A long, exposed helix poses an awkward chemical problem for a binder. It offers a ridge rather than a deep pocket, and its hydrocarbon side chains alternate with polar ones that are costly to shield from water without a partner. The site on type II secretion system protein I from Vibrio was largely of this kind, with a strand and a loop alongside. The binder was an 80-residue miniprotein with two helices.

Target sequence: MFATAAISVIRSVSQHINTVSYLEEKMFAAMVVDNQMANVMLDTGALKAKNGTEELAGRTWYWKVTPVATTQPLLKAFDVSVATAKNASPVVTVRSYVAQ

Starting binder sequence: NRRRRRIIRRKRRRRERIVRAIQRELRRIYKKYLEEFEKLLKVLEELLKEPEDPAARRLIKRAIKLLKKTIEKLRKELAA

The predicted pose of the binder on its target:
Amino acid sequence: MFATAAISVIRSVSQHINTVSYLEEKMFAAMVVDNQMANVMLDTGALKAKNGTEELAGRTWYWKVTPVATTQPLLKAFDVSVATAKNASPVVTVRSYVAQ
Amino acid sequence: NRRRRRIIRRKRRRRERIVRAIQRELRRIYKKYLEEFEKLLKVLEELLKEPEDPAARRLIKRAIKLLKKTIEKLRKELAA
């Protein structure tokens, strides 16, 4: 009885920690995306593929800006993606648009 | 462009304060979990010293195994 209840509580807390860790990672990665998106919007030059790192929350985040072709010749799109390791699959990707 | 750069720097500073506040609150919560789970581990280890049927012993051992994993996860979160 006691051991069964303890197992249930431990599992619940462990799953809660996993969920919070996942949400925290998404939130910080989204902040990095937002920072880099602002940098792209401030850049007066041509939209080019680029990448780099940003330090946030005591961690290194790997960002990438990727131009995206559109069907509208006067409208440029780009993806900003963020990963937790170099060349890893992104945790967050956000697309945005700029007029030419 | 000086105005836009200033706004972005202010926004980044505010964001950094929010990050630190979140980390501080999570550390506080995880420290409390760690304290309570270390106490629970001691209780479960003492229960193994008592005579129990095999099914009860298996459940206690499973609880100890899961608890040790969760304690390690908490320690990792607190070290980051």

All structures and changes in binding described here were predicted by computation, and none was seen in an experiment. Each design carried mutations in the binder and was compared with the current lead, initially the starting sequence.

## Design 1: position 59

Leucine 59, in the binder's second helix, was changed to isoleucine. The leucine had only grazed the target's Ala3, Thr4 and Ile7. The design ranked level with the current lead and was set aside. Ile59 rested against target Ala3, but moving the branch of a peripheral side chain apparently mattered little.

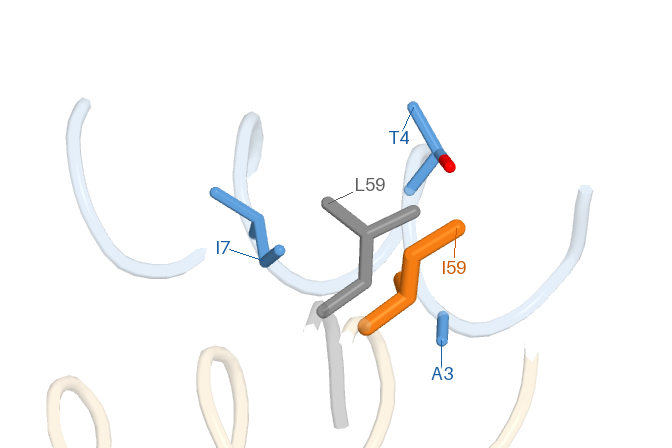
Leucine 59 to isoleucine near target Ala3, Thr4 and Ile7, with the old side chain gray, the new one orange and target residues blue. Each close-up shows one of several predicted models, with close polar atoms joined by dashes; the text follows the consensus of the predictions, so the two can differ.

## Design 2: position 67

Further along that helix, leucine 67, which lay against target Ile10, was changed to alanine. By the model, this design was more likely to bind, and it became the current lead. Ala67 scarcely reached Ile10, and binder Thr70 lost its packing on target Ser14. Lost contacts do not explain a gain, though the smaller side chain may have eased crowding.

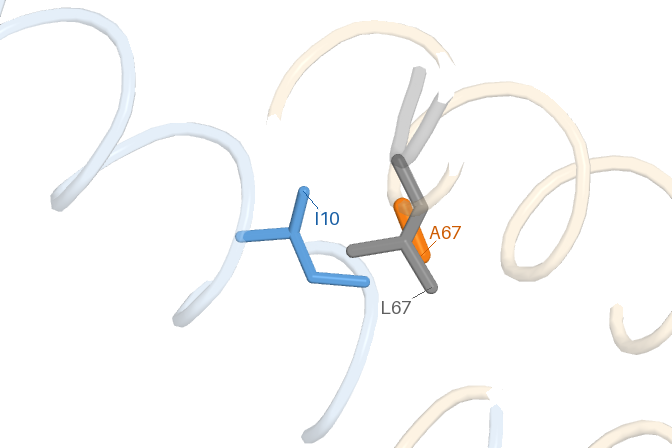
Leucine 67 to alanine beside target Ile10.

## Design 3: positions 37 and 44

Two mutations in the first helix came together: phenylalanine 37 to glutamine and leucine 44 to phenylalanine. Phe37 had covered target Ile10 and Val13, while Leu44 had brushed target Phe2. The design ranked far lower. Gln37 made only faint contact with Ile10 and Val13, and Phe44 met target Ala3 and Ala6. A polar amide is a poor cover for hydrocarbon, but the added bulk at 44 could also have been responsible.

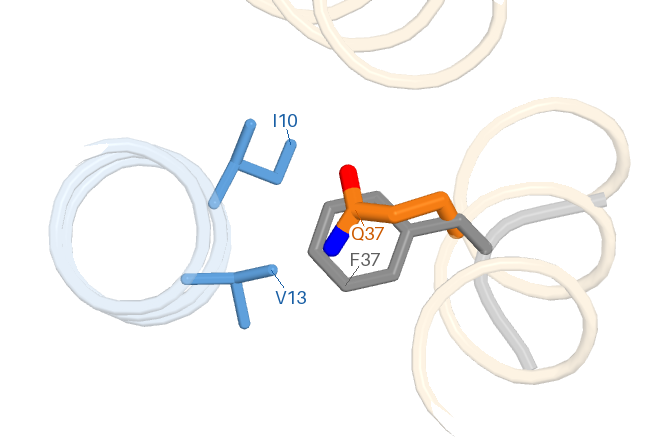
Phenylalanine 37 to glutamine beside target Ile10 and Val13.

## Design 4: positions 15 and 40

This design changed arginine 15 to glutamine and leucine 40 to glutamine. Arg15 had touched the target's Met31 and Asn35, hydrogen-bonded to the Met31 backbone and formed a salt bridge with Glu54. Leu40 had packed against target Ile10. The model judged the pair less likely to bind. Gln15 stayed against Met31 and hydrogen-bonded to Asn35, but Gln40 hardly met Ile10, and binder Leu26, Tyr30 and Leu66 lost nonpolar contacts. Weaker packing was a plausible cause, although this design could not separate the mutations.

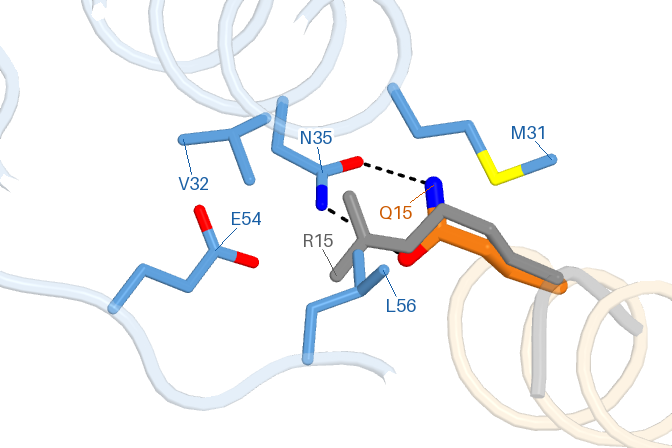
Arginine 15 to glutamine among target Met31, Asn35 and Glu54.

## Design 5: positions 37 and 63

Phenylalanine 37, over target Ile10 and Val13, was changed to valine, and alanine 63, against target Ile7, to leucine. The result ranked far below the current lead. The model could not place the binder with confidence, so no new contacts could be assigned. A gap at 37, crowding at 63 or both might have been the cause.

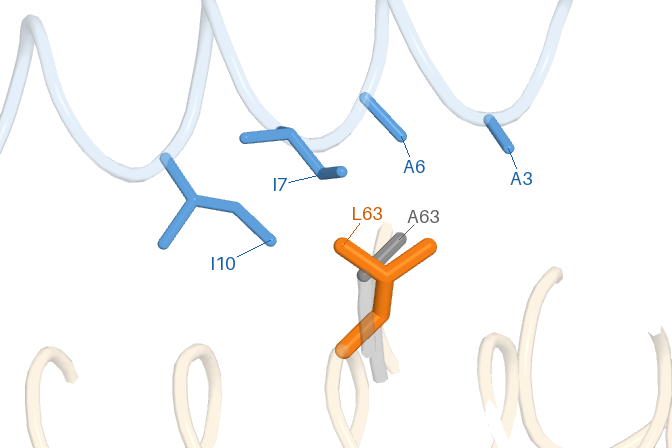
Alanine 63 to leucine near target Ala3, Ala6, Ile7 and Ile10.

## Design 6: position 11

Lysine 11, in the first helix, had no consistent contact with the target and was changed to phenylalanine. This design ranked lower. The ring found no steady partner either, and binder Ile8 lost contact with target Leu42. The contacts gave no clear explanation, though a positive charge may have been useful near the target's acidic Asp34.

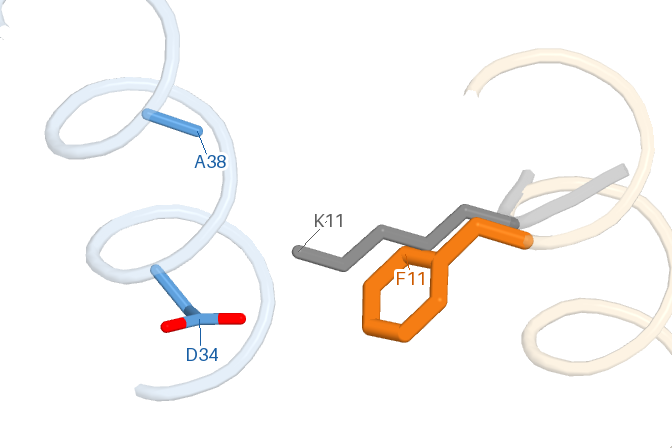
Lysine 11 to phenylalanine near target Asp34 and Ala38.

## Design 7: position 63

Alanine 63, whose methyl group sat against target Ile7, was changed to methionine. By the model, binding became far less likely, and no reliable arrangement of the complex emerged. Both leucine and methionine had now accompanied that result, methionine on its own. The likely reason was that the helices approached too closely here to admit even a flexible large side chain.

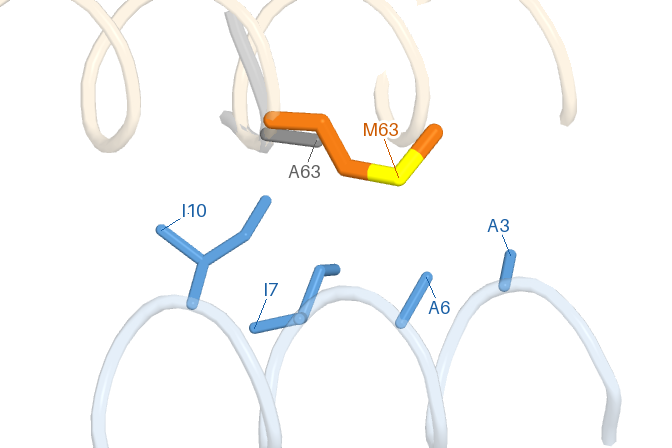
Alanine 63 to methionine near target Ala3, Ala6, Ile7 and Ile10.

## Design 8: positions 44 and 60

Leucine 44 to isoleucine was combined with isoleucine 60 to valine. The original residues had lightly touched target Phe2 and Ala3, respectively. The design fell far lower in the ranking. The binder shifted, bringing Ile44 onto target Ala6 and Ile10, and Val60 onto target Ala3 and Ile7. Binder Leu26, Tyr30 and Leu40 lost their former packing partners. These conservative mutations seemed to have disturbed the alignment of the helices.

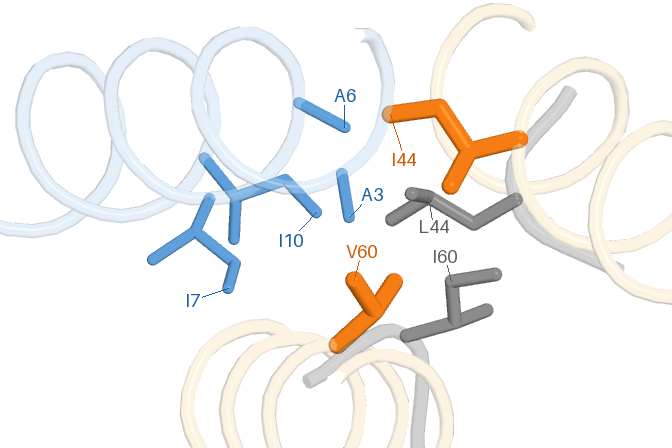
Isoleucine 60 to valine and leucine 44 to isoleucine near target Ala3, Ala6, Ile7 and Ile10, with the old binder laid onto the new pose.

## Design 9: position 15

Arginine 15 to glutamine was next tried alone, at the residue that touched target Met31 and Asn35 and paired with target Glu54. The design ranked higher and became the current lead, retaining Ala67. Gln15 hydrogen-bonded to both the Met31 backbone and Asn35, while binder Arg12 took over the salt bridge. Binder Ile22 and Leu44 gained packing on target Phe28 and Phe2. The shorter amide probably fitted without sacrificing the charge pairing. This also implicated Gln40 in the decline of design 4.

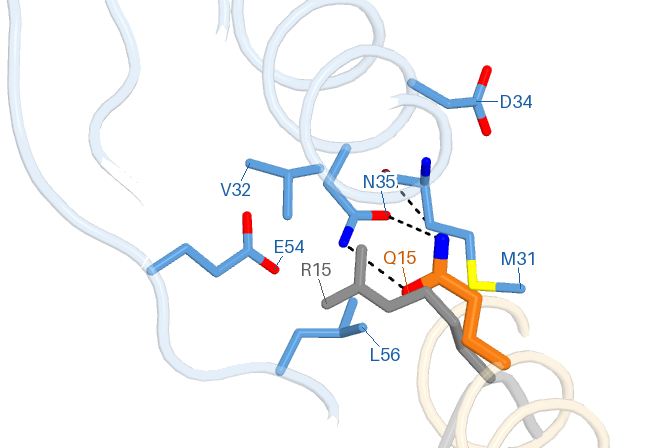
Arginine 15 to glutamine near target Met31, Asp34, Asn35 and Glu54.

## Design 10: position 4

Arginine 4, which lay against target Leu42 and hydrogen-bonded to its backbone, was changed to valine. The ranking was essentially unchanged, and the current lead stayed. Val4 kept the packing without the hydrogen bond, which was presumably worth little at this exposed end of the helix.

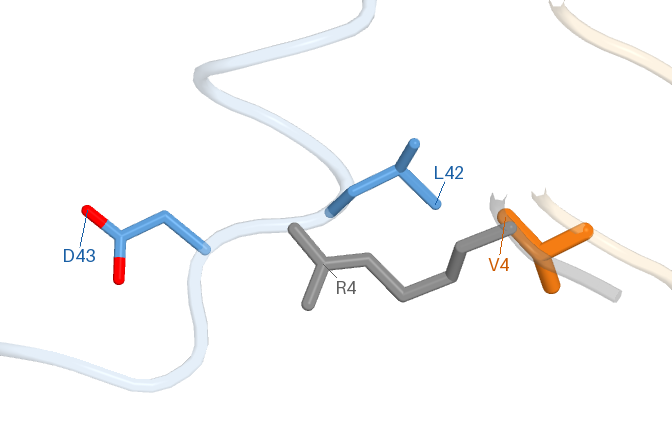
Arginine 4 to valine beside target Leu42 and Asp43.

## Design 11: position 33

Tyrosine 33 was changed to leucine. Its ring had spanned the target's Val13, His16 and Ile17, with a hydrogen bond to His16. The model found this design about as likely to bind, and it was not kept. Leu33 only skimmed Val13, so the tyrosine's extensive contacts evidently contributed less than their appearance suggested.

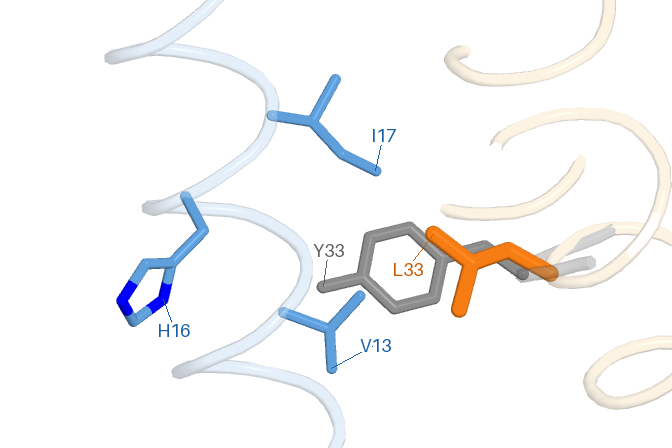
Tyrosine 33 to leucine beside target Val13, His16 and Ile17.

## Design 12: position 59

Leucine 59, loosely adjoining target Ala3, Thr4 and Ile7, was changed to phenylalanine. The design ranked alongside the current lead without replacing it. The ring settled against Thr4 and Ile7, suggesting room for bulk here but little reward for it.

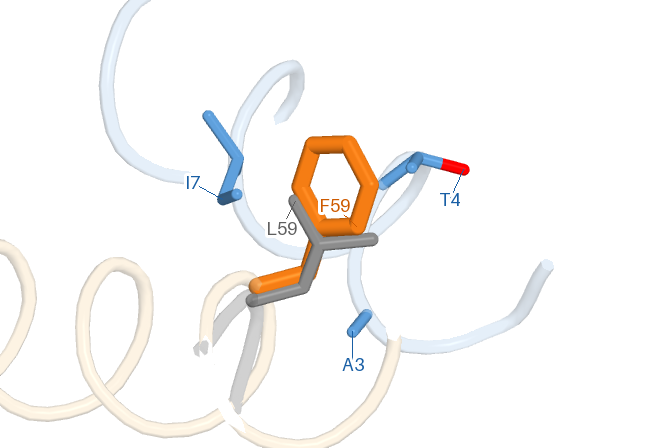
Leucine 59 to phenylalanine near target Ala3, Thr4 and Ile7.

## Design 13: position 59

The same lightly engaged residue was shortened, leucine 59 to valine. The ranking hardly moved, and leucine was retained. Val59 met target Ala3, while binder Leu44 slipped off target Phe2. Position 59 appeared indifferent to the size and shape of these nonpolar side chains.

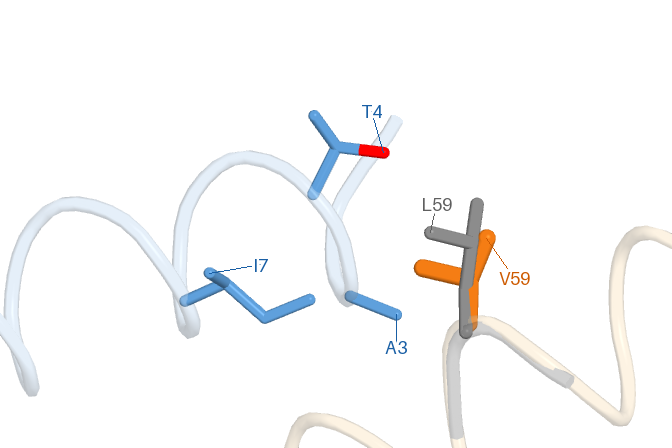
Leucine 59 to valine near target Ala3, Thr4 and Ile7.

## Design 14: positions 11 and 74

Lysine 11 to isoleucine was paired with leucine 74 to methionine. In the current lead, Lys11 now touched target Asp34 and Asn35 and formed a salt bridge with Asp34, while Leu74 lay on target Ile17. The model rated the design less likely to bind. Met74 kept its partner, whereas Ile11 had no lasting contact. Loss of the charge was the likelier cause, consistent with design 6, though Met74 could not be excluded.

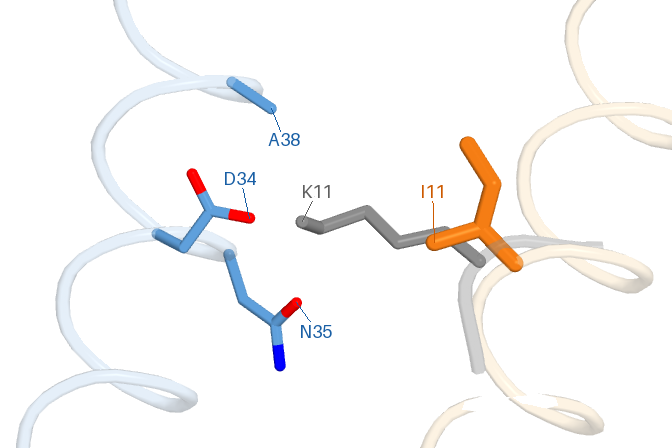
Lysine 11 to isoleucine near target Asp34, Asn35 and Ala38.

## Design 15: position 62

Arginine 62 was changed to leucine. It had packed against target Ile7, with its positive charge close to that of target Arg11. The design ranked no differently and was set aside. Leu62 kept the Ile7 contact, and binder Leu66 gained one with Arg11 as Leu44 lost target Phe2. Water may already have screened much of the repulsion.

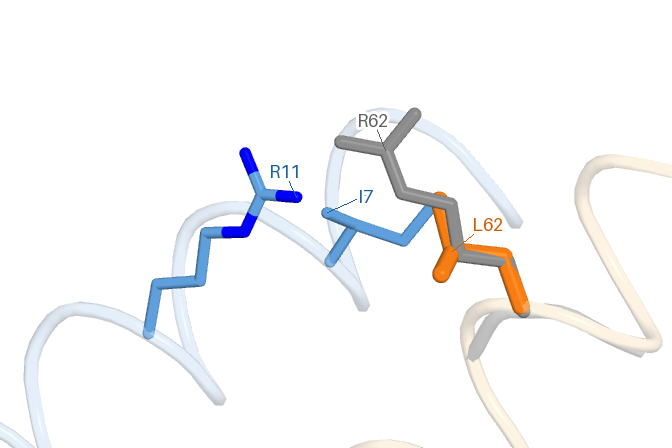
Arginine 62 to leucine beside target Ile7 and Arg11.

## Design 16: position 60

Isoleucine 60, in glancing contact with target Ala3, was changed to valine. By the model, binding was about equally likely, so the current lead stood. Val60 remained just within reach of Ala3, and binder Leu44 lost target Phe2. This tolerance pointed to Ile44, or the combination, as the problem in design 8, although the lead had since changed.

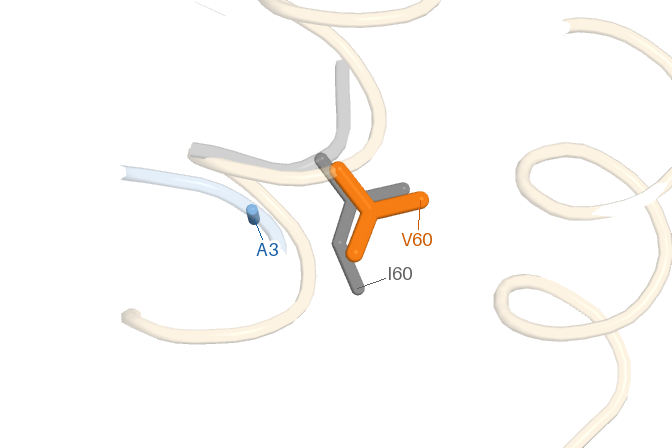
Isoleucine 60 to valine beside target Ala3.

## Design 17: positions 19 and 26

Valine 19 to isoleucine was combined with leucine 26 to valine. Val19 had nestled among the target's Phe28, Met31, Leu56 and Ala57, and Leu26 had lain against its Val20 and Glu24. The design ranked higher and became the current lead. Both residues kept their partners. Binder Gln23 gained packing on Phe28, Tyr30 gained packing on Val20 and a hydrogen bond to target Ser21, and binder Glu77 no longer lay close to the like-charged Glu24. Redistributing bulk probably seated the helix better, but neither mutation could be credited alone.

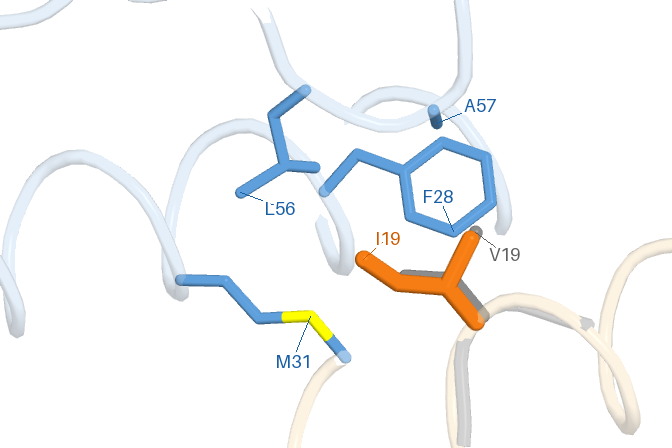
Valine 19 to isoleucine among target Phe28, Met31, Leu56 and Ala57.

## Design 18: position 70

Threonine 70, at the fringe of target Ile10, Ser14 and Ile17, was changed to glutamine. The design ranked about the same and was not adopted. Gln70 touched and hydrogen-bonded to Ser14, but binder Lys73 lost Ile17 and Lys11 lost packing on target Asp34 and Asn35. The gains and losses may have cancelled.

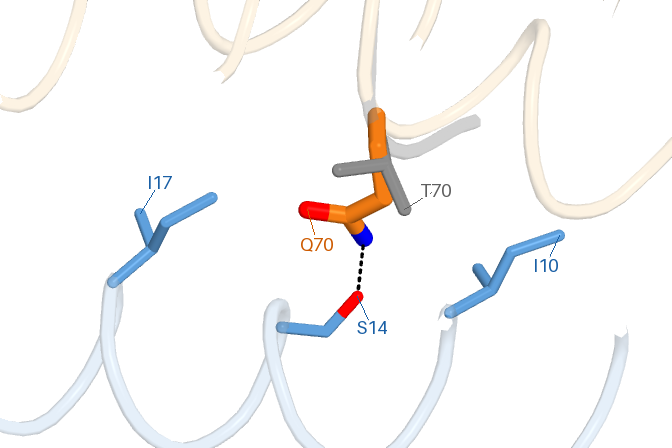
Threonine 70 to glutamine near target Ile10, Ser14 and Ile17.

## Design 19: position 70

Threonine 70, with the same faint contacts, was changed to asparagine. The model found binding neither more nor less likely, and threonine stayed. Asn70 also hydrogen-bonded to target Ser14, and binder Lys73 again lost target Ile17. A new hydrogen bond often just replaces one to water, which could account for both amides.

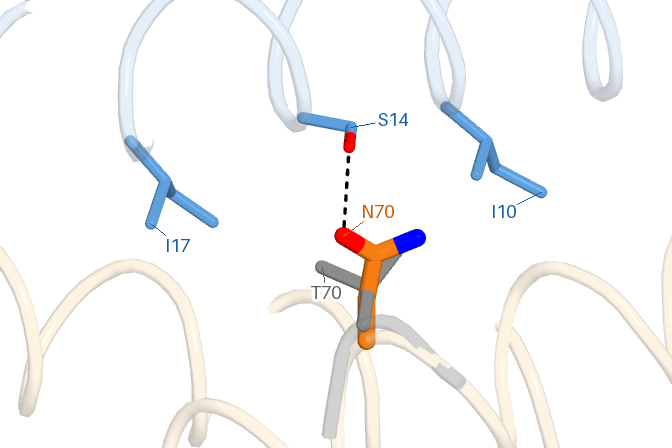
Threonine 70 to asparagine near target Ile10, Ser14 and Ile17.

## What the predictions favored

Design 17 was the best overall and ranked far higher than the start, with a confidently predicted interface. It carried leucine 67 to alanine, arginine 15 to glutamine, valine 19 to isoleucine and leucine 26 to valine.

Final binder sequence: NRRRRRIIRRKRRRQERIIRAIQREVRRIYKKYLEEFEKLLKVLEELLKEPEDPAARRLIKRAIKLAKKTIEKLRKELAA

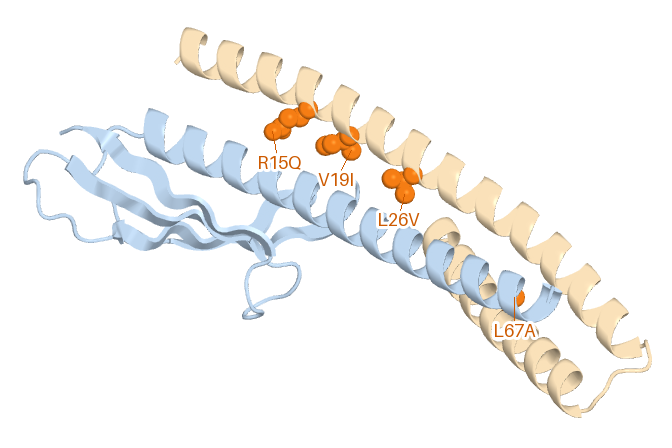
The whole final complex, with the target pale blue, the binder pale orange and side chains that differ from the start as orange spheres.

The predictions favored closely fitted nonpolar cover along the target's helix. Binder Phe37 and Leu40 covered target Ile10 and Val13, and Leu44 met target Phe2, although the evidence for all three came from paired mutations. Small side chains suited binder positions 63 and 67, facing target Ile7 and Ile10. Further along, binder Ile19 in the patch around target Phe28 and Met31 worked well together with Val26 against target Val20.

In the polar region, the model preferred a neutral amide at binder position 15, beside target Asn35, and lysine at 11, near target Asp34. The mutations tried at binder positions 4, 33, 59, 60, 62 and 70 made little difference on their own. The predictions argued most clearly against bulk at 63, and more tentatively against nonpolar residues at 11, glutamine at 40 and replacement of Phe37 or Leu44.